A protein's N-terminus poses an awkward chemical problem for an antibody. Its exposed backbone and small polar side chains are comfortable in water, so a binder must replace the hydrogen bonds it displaces. At this site on cytidine deaminase from Rhodobacterales, the terminal loop runs into a helix and lies beside strands carrying both polar and nonpolar groups.

Target sequence: MTLTNSQIQNLITEAQAAMLEAHATYSNFMVGAALLMEDGSVIRGANIENASFGATICAERSAIASALSQGKRGIKAVAVTNATDAKITPCGICRQVLYEYGTDIPVICSNQMGEHIIYSISELLPHAFTLN

Starting antibody Fv: VH: QVQLVQSGAEVKKPGASVKVSCKASGYTFTMYDIHWVRQAPGQGLEWMGYIDPSSGDTKYNEKFKGKATMTSDTSASTAYMELSSLRSDDTAVYYCAREVRTDLLLEYWGQGTTVTVSS VL: DIVMTQSPSTLSASVGDRVTITCKASQSVNKFVAWYQQKPGKAPKLLISDGSKLQSGVPSRFSGSGSGTEFTLTISSLQPDDFATYFCQQDWDWPATFGQGTKLEIK

Predicted starting complex, target first:
């Protein structure tokens, strides 16, 4: 999947805007995500923490749930960002969830400065679990 | 080492078609898109489009829609570009190239295939 | 389409000279301009990305600068191997577009 730099920069900007809406009351670790959908739309997500930590929804899953519940299909790319200097990568749960939607989805891993590195989901989750 | 090896030069008459191949090695073929670039004699470079080998999805420069058809064979690690209804102004060198990473930067190039269309 | 206009079309210079090639975009392309070198009968070679990022294995005498609509490629001390045609490319938006090229010739 080839992206233009205008698409990459827009996704990072959208993820940063989403991060500001994070519900990170326990950790104060705000994460934002943005999905580029096949129809060209961009869907935001932010982490939603819960006192039962296992019920926490990561930013990427929040975005996927929002996109799918709106009837959007086909994830072309994902950007994730946070409020630190680290170029955040998806957690293992989110890698597995993203893998379900495509092994070659580019994942734009960025920091608060907009610096980034891009991985495919298959690079982030080699030898992924599958049901078959 | 990444390598793209293209098929040899072609001489065609107007109205014919030609299929140029681009065999990739030294990397996982499905991980990167293959782009095609045209260079007419004594002229600059024109981006024609790409194919994503993992999905078969294509994107074309509008100038080349209906002229070019891009395909790939993942079992052979080979991309193809077919040019139809050839005209004399289709005479050019055609390059395949691999992107750096999910963008329009072209780091690795094939050696080029000269297509000559003459009556 | 974003039009990339290079100047000059041809540049004559001697070994050891400092040369500058300019590329102008018809609209802002942020920093996202690449520079390629092409020798006769050969495929282009990527030299610089993102306006100024030198690619691995490219000599440090090559440098790029600019943002927005104006970009430059500079060769600080021209070597015999540098006589070639140079192309800028915007990789900001679809479709990718190249400048018409600058032929760098020995004086």
């Amino acid at each position: 999947m080839t992206l233009t730099n205008s698409q990459i920069q827009n996704l990072i900007t959208e993820a940063q805007a989403a991060m500001l809406e994070a519900h990170a009351t326990y950790s104060n670790f705000m994460v934002g995500a943005a999905l580029l959908m096949e129809d060209g739309s961009v869907i935001r997500g932010a982490n939603i923490e819960n006192a039962s930590f296992g019920a926490t929804i990561c930013a990427e899953r929040s975005a996927i749930a929002s996109a799918l519940s709106q009837g959007k299909r086909g994830i072309k790319a994902v950007a994730v960002t946070n409020a630190t200097d680290a170029k955040i990568t998806p957690c293992g749960i989110c890698r597995q969830v993203l893998y379900e939607y495509g092994t070659d989805i580019p994942v734009i891993c960025s920091n608060q400065m907009g610096e980034h590195i891009i991985y495919s989901i298959s690079e982030l989750l080699p030898h992924a679990f599958t049901l078959n | 080492q990444v390598q793209l090896v293209q098929s040899g030069a072609e001489v065609k008459k107007p109205g014919a078609s030609v299929k140029v191949s681009c065999k990739a090695s030294g990397y996982t073929f499905t991980m990167y898109d293959i782009h095609w670039v045209r260079q007419a004699p004594g002229q600059g470079l024109e981006w024609m489009g790409y194919i994503d080998p993992s999905s078969g999805d294509t994107k074309y420069n509008e100038k080349f829609k209906g002229k070019a058809t891009m395909t790939s064979d993942t079992s052979a690690s080979t991309a193809y570009m077919e040019l139809s209804s050839l005209r004399s102004d289709d005479t050019a060198v055609y390059y395949c190239a691999r992107e750096v990473r999910t963008d329009l930067l072209l780091e690795y190039w094939g050696q080029g295939t000269t297509v000559t269309v003459s009556s | 389409d974003i039009v990339m206009t290079q100047s000059p079309s041809t540049l004559s210079a001697s070994v050891g000279d400092r040369v500058t090639i300019t590329c102008k975009a018809s609209q802002s392309v942020n920093k996202f301009v690449a520079w390629y070198q092409q020798k006769p009968g050969k495929a282009p070679k990527l030299l610089i990305s993102d306006g100024s990022k030198l690619q691995s294995g490219v000599p440090s005498r090559f440098s790029g600068s600019g943002s927005g609509t104006e970009f430059t490629l500079t060769i600080s001390s021209l070597q015999p191997d540098d006589f070639a045609t140079y192309f800028c490319q915007q990789d900001w938006d679809w479709p990718a577009t190249f400048g018409q090229g600058t032929k760098l010739e020995i004086k």

Every structure and outcome described here is computed rather than measured. Numbering is sequential along each chain, and antibody residues are marked heavy or light.

## Variant 1: heavy T102F

Heavy T102, in CDR-H3, pairs its backbone with that of target L3 and rests against target P106. The modeled complex suggests that T102F tightens binding relative to the start. Phenylalanine keeps both contacts and reaches target I118, Y119 and S120. Covering this strand surface probably outweighs the loss of a salt bridge from heavy D57 and a hydrogen bond from heavy R101. This becomes the running best.

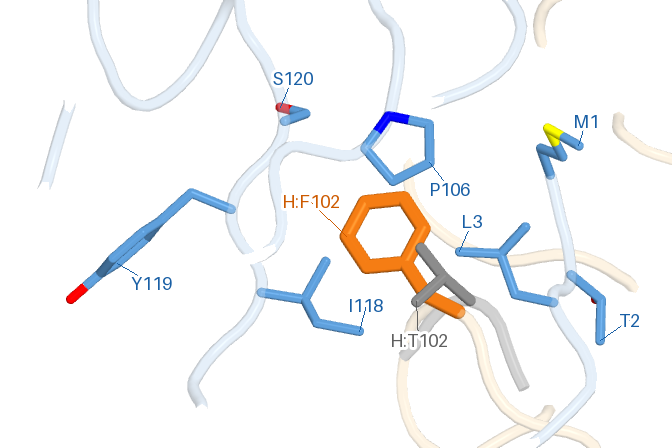
Heavy T102F near target L3, P106 and I118 to S120, with the old side chain gray, the new one orange and target residues blue. Throughout, dashed lines are the polar contacts of just the one model drawn; the description keeps to bonds found in a majority of the models.

## Variant 2: heavy D52F/light D91Y

Heavy D52 hydrogen-bonds to the backbone of target M1, while light D91 holds target N5 through its own backbone. The variant is predicted to fall far below the running best and is dropped. No reliable pose emerges, so it is only a guess that the rings crowd these polar sites.

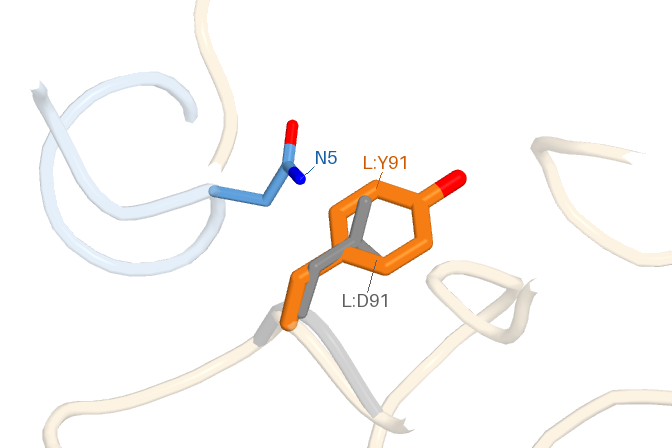
Light D91Y near target N5, with the variant laid onto the earlier design's pose.

## Variant 3: heavy R101Q/L104Y

Heavy R101 forms a salt bridge with target E123 and a hydrogen bond to S120, and heavy L104 lies against target T2. Introduced together, the mutations impair predicted binding and are discarded. Glutamine only grazes the arginine's partners. Tyrosine spreads over target T2 to T4, while light W94 loses T2 and T4. Lost charge, competition between the rings, or both could be responsible.

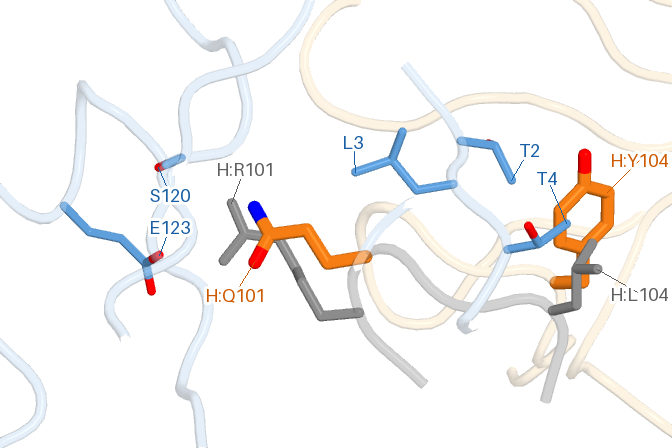
Heavy R101Q/L104Y with target T2, L3, T4, S120 and E123.

## Variant 4: heavy D103S/light F32Y

Heavy D103 skims target T2, L3 and N5, and light F32 leans on N5 and Q9 of the target helix. For predicted binding, the pair is beneficial, and both mutations carry forward. Serine makes little contact, tyrosine hydrogen-bonds to target Q9, and light D91 gains a bond to target N5. Removing a carboxylate from the interface edge may lower the cost of shedding water, but neither mutation is tested alone here.

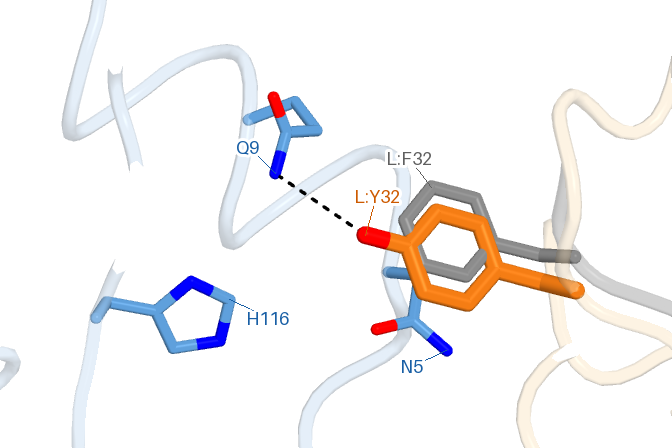
Light F32Y beside target N5, Q9 and H116.

## Variant 5: heavy V100I/light Y32F

Heavy V100 has no lasting target contact, whereas light Y32 touches target N5 and bonds to Q9. On this prediction, the mutations would make binding little different, so the running best stays. Isoleucine remains out of contact, and phenylalanine keeps only N5, suggesting that the hydroxyl's bond is worth little.

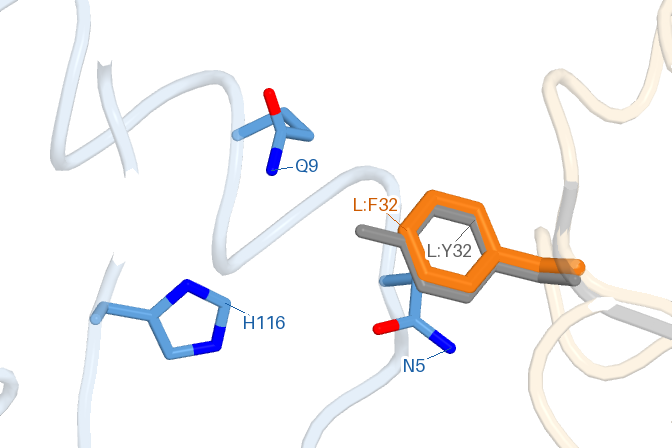
Light Y32F beside target N5, Q9 and H116.

## Variant 6: light Y32G

This mutation removes the whole side chain that meets target N5 and Q9. The thing to know is that it leaves the modeled interaction about as strong, and the running best stands. Glycine hardly reaches N5, but light D50 and D91 form new contacts there, perhaps offsetting the missing ring and the hydrogen bonds lost by light D91 and D93.

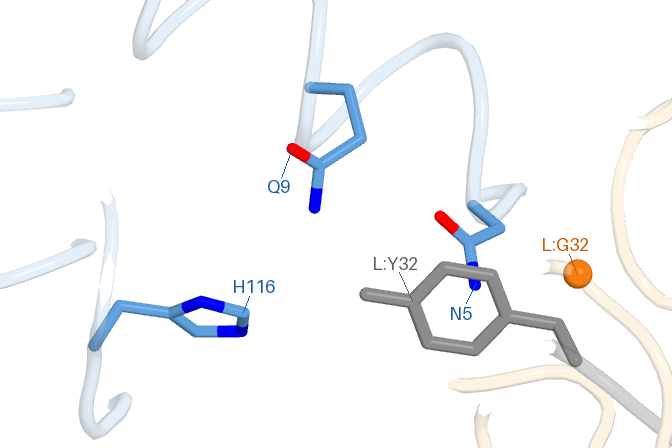
Light Y32G beside target N5, Q9 and H116.

## Variant 7: heavy S103G/L104Y

Heavy S103 brushes target T2 and L3, and heavy L104 sits on T2. The model suggests that the pair loosens binding, so it is set aside. Glycine stays marginal, and tyrosine covers target T2 and T4. Light W94 again loses both residues, and heavy H35 loses its bond to T2. The repeated displacement hints that tyrosine is too bulky here, although glycine's flexibility may contribute.

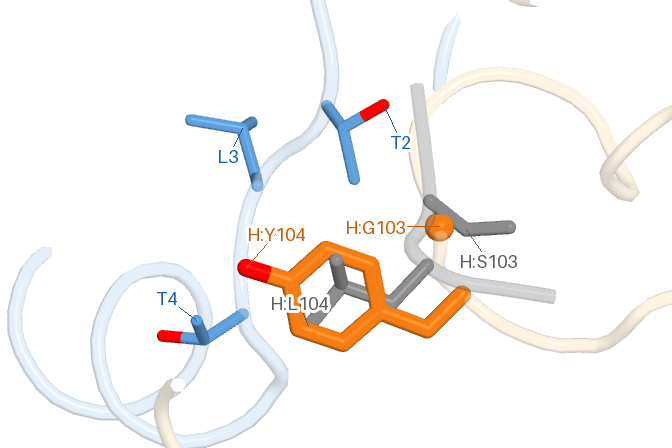
Heavy S103G/L104Y with target T2, L3 and T4.

## Variant 8: heavy H35L/L104S

Heavy H35 and L104 both touch target T2, the histidine also through a hydrogen bond. In predicted binding, the variant roughly matches the running best and does not replace it. Neither new side chain holds the target steadily, and heavy R101 and F102 lose hydrogen bonds, while light W94 gains target L3. The contacts do not explain why these losses cost so little.

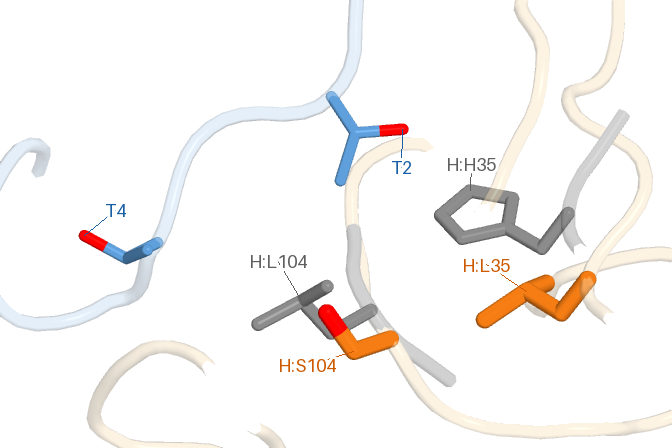
Heavy H35L/L104S with target T2 and T4.

## Variant 9: light W92P

Light W92, in CDR-L3, lies across target N5, S6 and Q9, with its backbone bonded to S6. Placed in this binder, proline severely impairs predicted binding and is rejected. Its backbone bonds to target T4 and S6, but the packing on the helix vanishes, along with hydrogen bonds from light D91 and D93. The broad indole probably matters, and proline may also distort the loop.

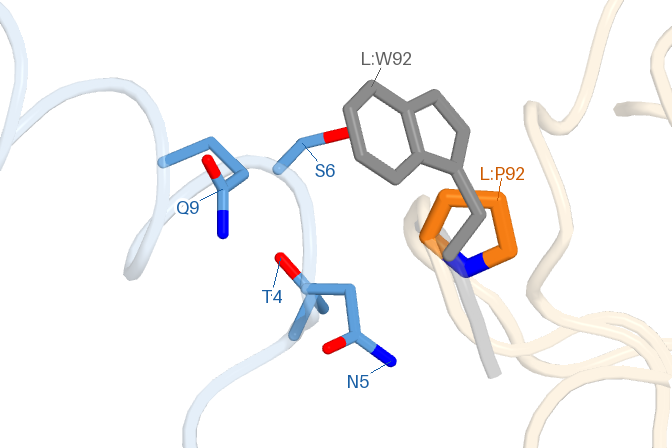
Light W92P with target T4, N5, S6 and Q9.

## Variant 10: heavy D33M/F102Y

Heavy D33 bonds to the backbone of target M1 and T2 and to the T2 side chain. Heavy F102 covers target M1, P106 and I118 to S120, and pairs with the L3 backbone. For computed binding, the combination is detrimental and is not kept. Methionine merely rests on M1, and heavy H35 and D52 lose their bonds to the terminus. Tyrosine bonds to the target D104 backbone but covers only P106 and I118. Either the thinner polar network or the reduced packing could account for this.

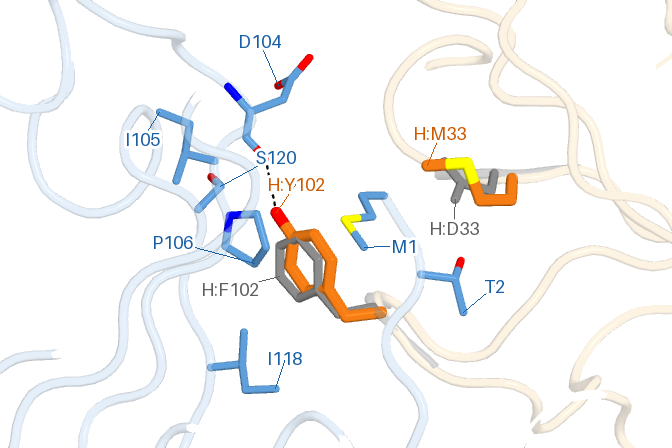
Heavy D33M/F102Y near target M1, T2, D104, P106 and I118.

## Variant 11: heavy R101Y/F102W

In the running best, heavy R101 forms salt bridges with target D104 and E123 and bonds to S120, next to heavy F102 on the strands. On this prediction, the pair would make binding much weaker, and it is dropped. Tryptophan keeps the phenylalanine's contacts and adds target I105, but tyrosine scarcely meets S120. Lost charge pairing is the likelier cause, though it is not isolated.

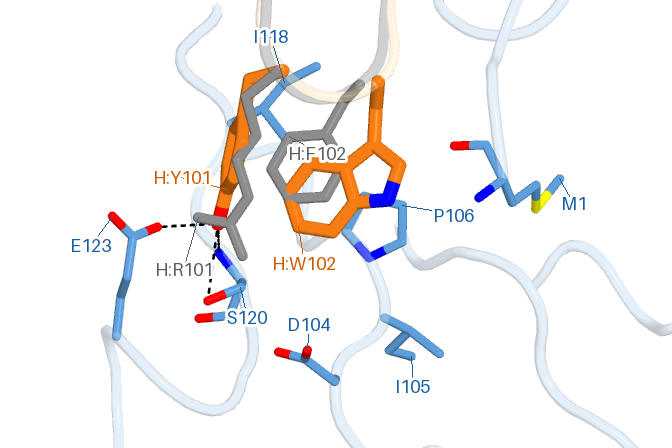
Heavy R101Y/F102W near target D104, I105, P106, S120 and E123.

## Variant 12: heavy E99Y/F102N

Heavy E99 hydrogen-bonds to target T2, and heavy F102 spans the patch around target P106 and I118. What matters is that the pair greatly weakens the modeled interaction, so neither mutation is retained. Tyrosine touches T2 without that bond. Asparagine bonds to the backbone of target M1 and L3 but packs only against I118, and heavy R101 releases target S120. A small polar group probably covers this patch poorly.

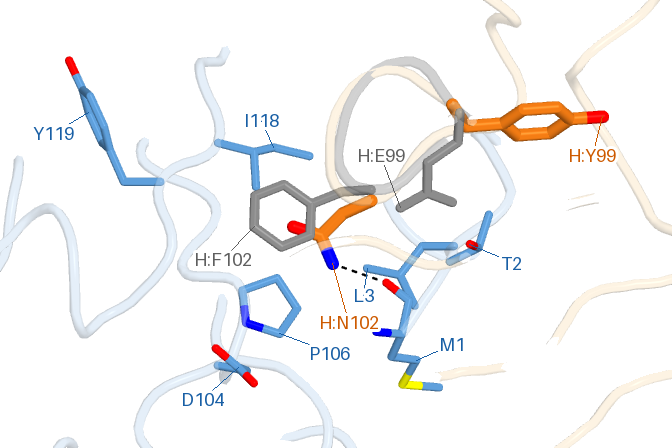
Heavy E99Y/F102N near target M1, T2, L3, P106 and I118.

## Variant 13: heavy D33T

Heavy D33 grips target M1 and T2 through their backbone and side chains. The modeled complex suggests that D33T leaves binding about unchanged, and aspartate stays. Threonine retains only the bond to the T2 side chain, and heavy H35 loses contact with T2. A small hydrogen-bonding residue may be enough here.

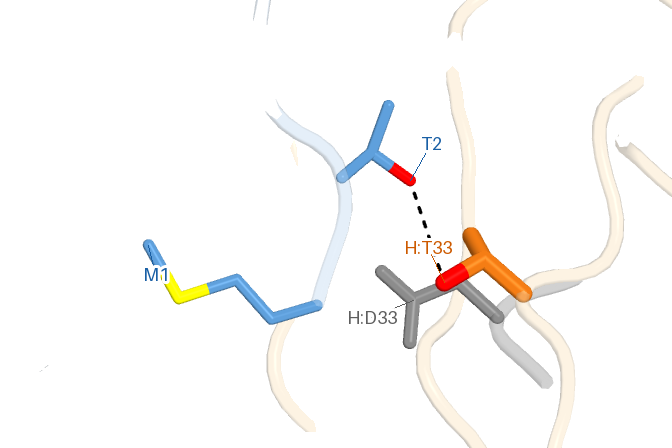
Heavy D33T with target M1 and T2.

## Variant 14: heavy E99Y/F102W

Again the starting contacts are heavy E99's bond to target T2 and heavy F102's hold on the strands. This variant is predicted to be about level with the running best, which remains in place. Tyrosine lies against target M1 and T2 and bonds to the M1 backbone, while tryptophan covers target P106, I118 and S120. Variant 12 differs only at heavy 102, so in this background tryptophan far outperforms asparagine, probably through broader nonpolar contact.

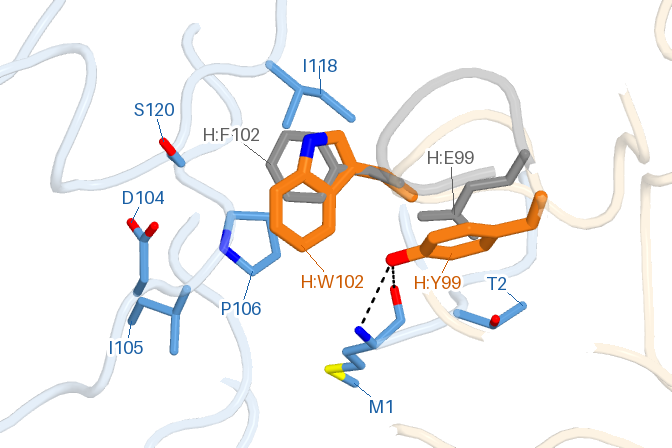
Heavy E99Y/F102W near target M1, T2, P106, I118 and S120.

## Variant 15: heavy D33W/F102I

Heavy D33 bonds to target M1 and T2, while heavy F102 links the terminus to the strands. Together, these mutations sharply impair predicted binding and are discarded. Tryptophan touches M1 and T2 without hydrogen bonds, and heavy H35 and Y50 lose T2. Isoleucine reaches only target I118. Crowding at the terminus and poorer strand coverage may both contribute.

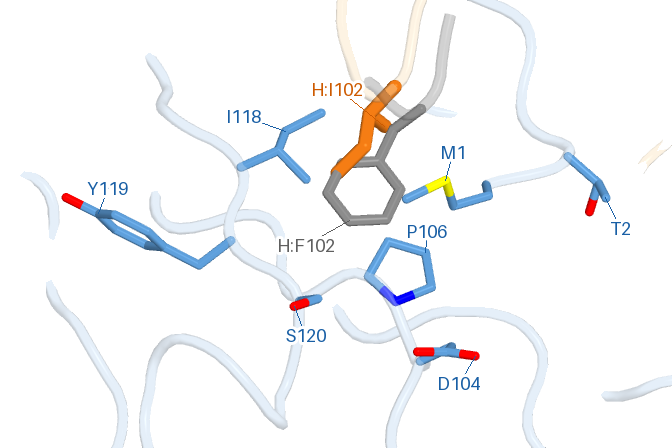
Heavy F102I near target P106, I118, Y119 and S120.

## Variant 16: heavy D52N/D57Y

In CDR-H2, heavy D52 bonds to the target M1 backbone, and heavy D57 pairs with target K76. For predicted binding, the mutations are roughly neutral and are not adopted. Asparagine only skims target M1 and D104, while tyrosine settles against M1. The new packing may compensate, or these charges may contribute little.

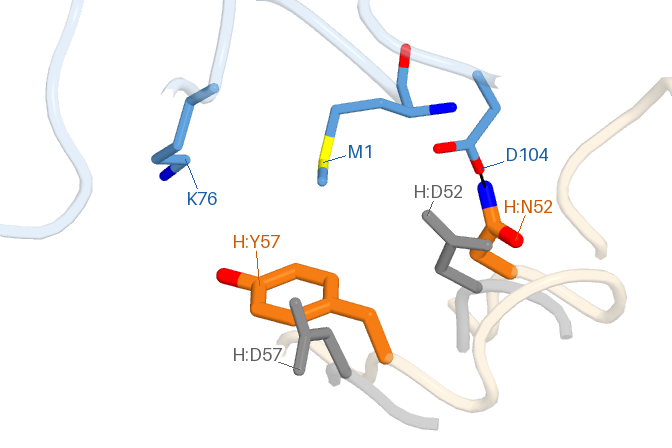
Heavy D52N/D57Y with target M1, K76 and D104.

## Variant 17: heavy M31S/S103T

Heavy M31 makes no persistent target contact, and heavy S103 grazes target T2 and L3. On this prediction, the pair would make binding stronger, and it joins the running best. The new residues touch no more than the old. Nearby, heavy F102 trades target Y119 for I105, heavy L104 gains target T4, and heavy H35 loses its bond to target T2. Branched threonine might adjust CDR-H3, but direct contacts do not explain the gain or assign it to either mutation.

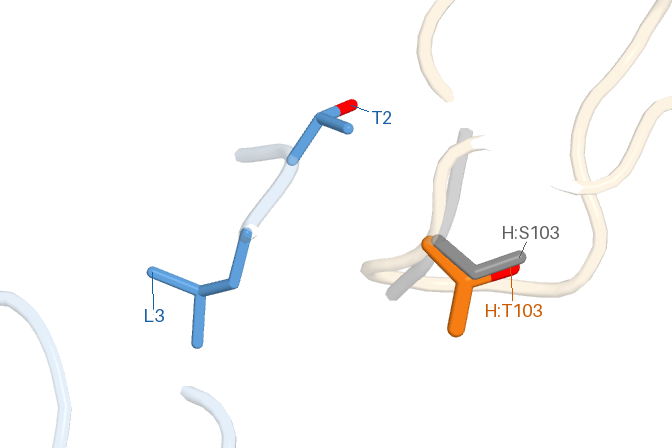
Heavy S103T with target T2 and L3.

## The overall best

Variant 17 ranks highest, carrying heavy M31S/T102F/D103T and light F32Y relative to the start. Its predicted binding is far better than the starting design's, and its interface is modeled with confidence.

Final sequence: VH: QVQLVQSGAEVKKPGASVKVSCKASGYTFTSYDIHWVRQAPGQGLEWMGYIDPSSGDTKYNEKFKGKATMTSDTSASTAYMELSSLRSDDTAVYYCAREVRFTLLLEYWGQGTTVTVSS VL: DIVMTQSPSTLSASVGDRVTITCKASQSVNKYVAWYQQKPGKAPKLLISDGSKLQSGVPSRFSGSGSGTEFTLTISSLQPDDFATYFCQQDWDWPATFGQGTKLEIK

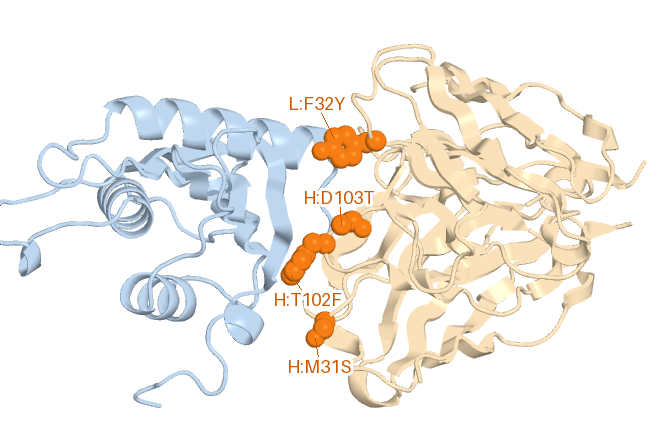
The whole final complex, with the target pale blue, the binder pale orange and side chains that differ from the start as orange spheres.

## What this target wants

The predictions favor an aromatic residue on each side of the target's terminal loop: phenylalanine at heavy 102 over target P106 and I118, and tryptophan at light 92 along the helix. They also favor arginine at heavy 101 facing the target's acidic residues, and a small hydrogen-bonding side chain, aspartate or threonine, at heavy 33 beside target T2. Serine or threonine at heavy 103 accompanies predicted gains, though always with another mutation. Light 32 is permissive, and heavy 35, 57 and 99 each tolerate a replacement in at least one pairing.

The predictions argue against proline at light 92 and asparagine at heavy 102. On the less certain evidence of paired mutations, they also disfavor isoleucine or tyrosine at heavy 102, tyrosine at heavy 104, loss of the charge at heavy 101, and bulky residues at heavy 33, heavy 52 or light 91.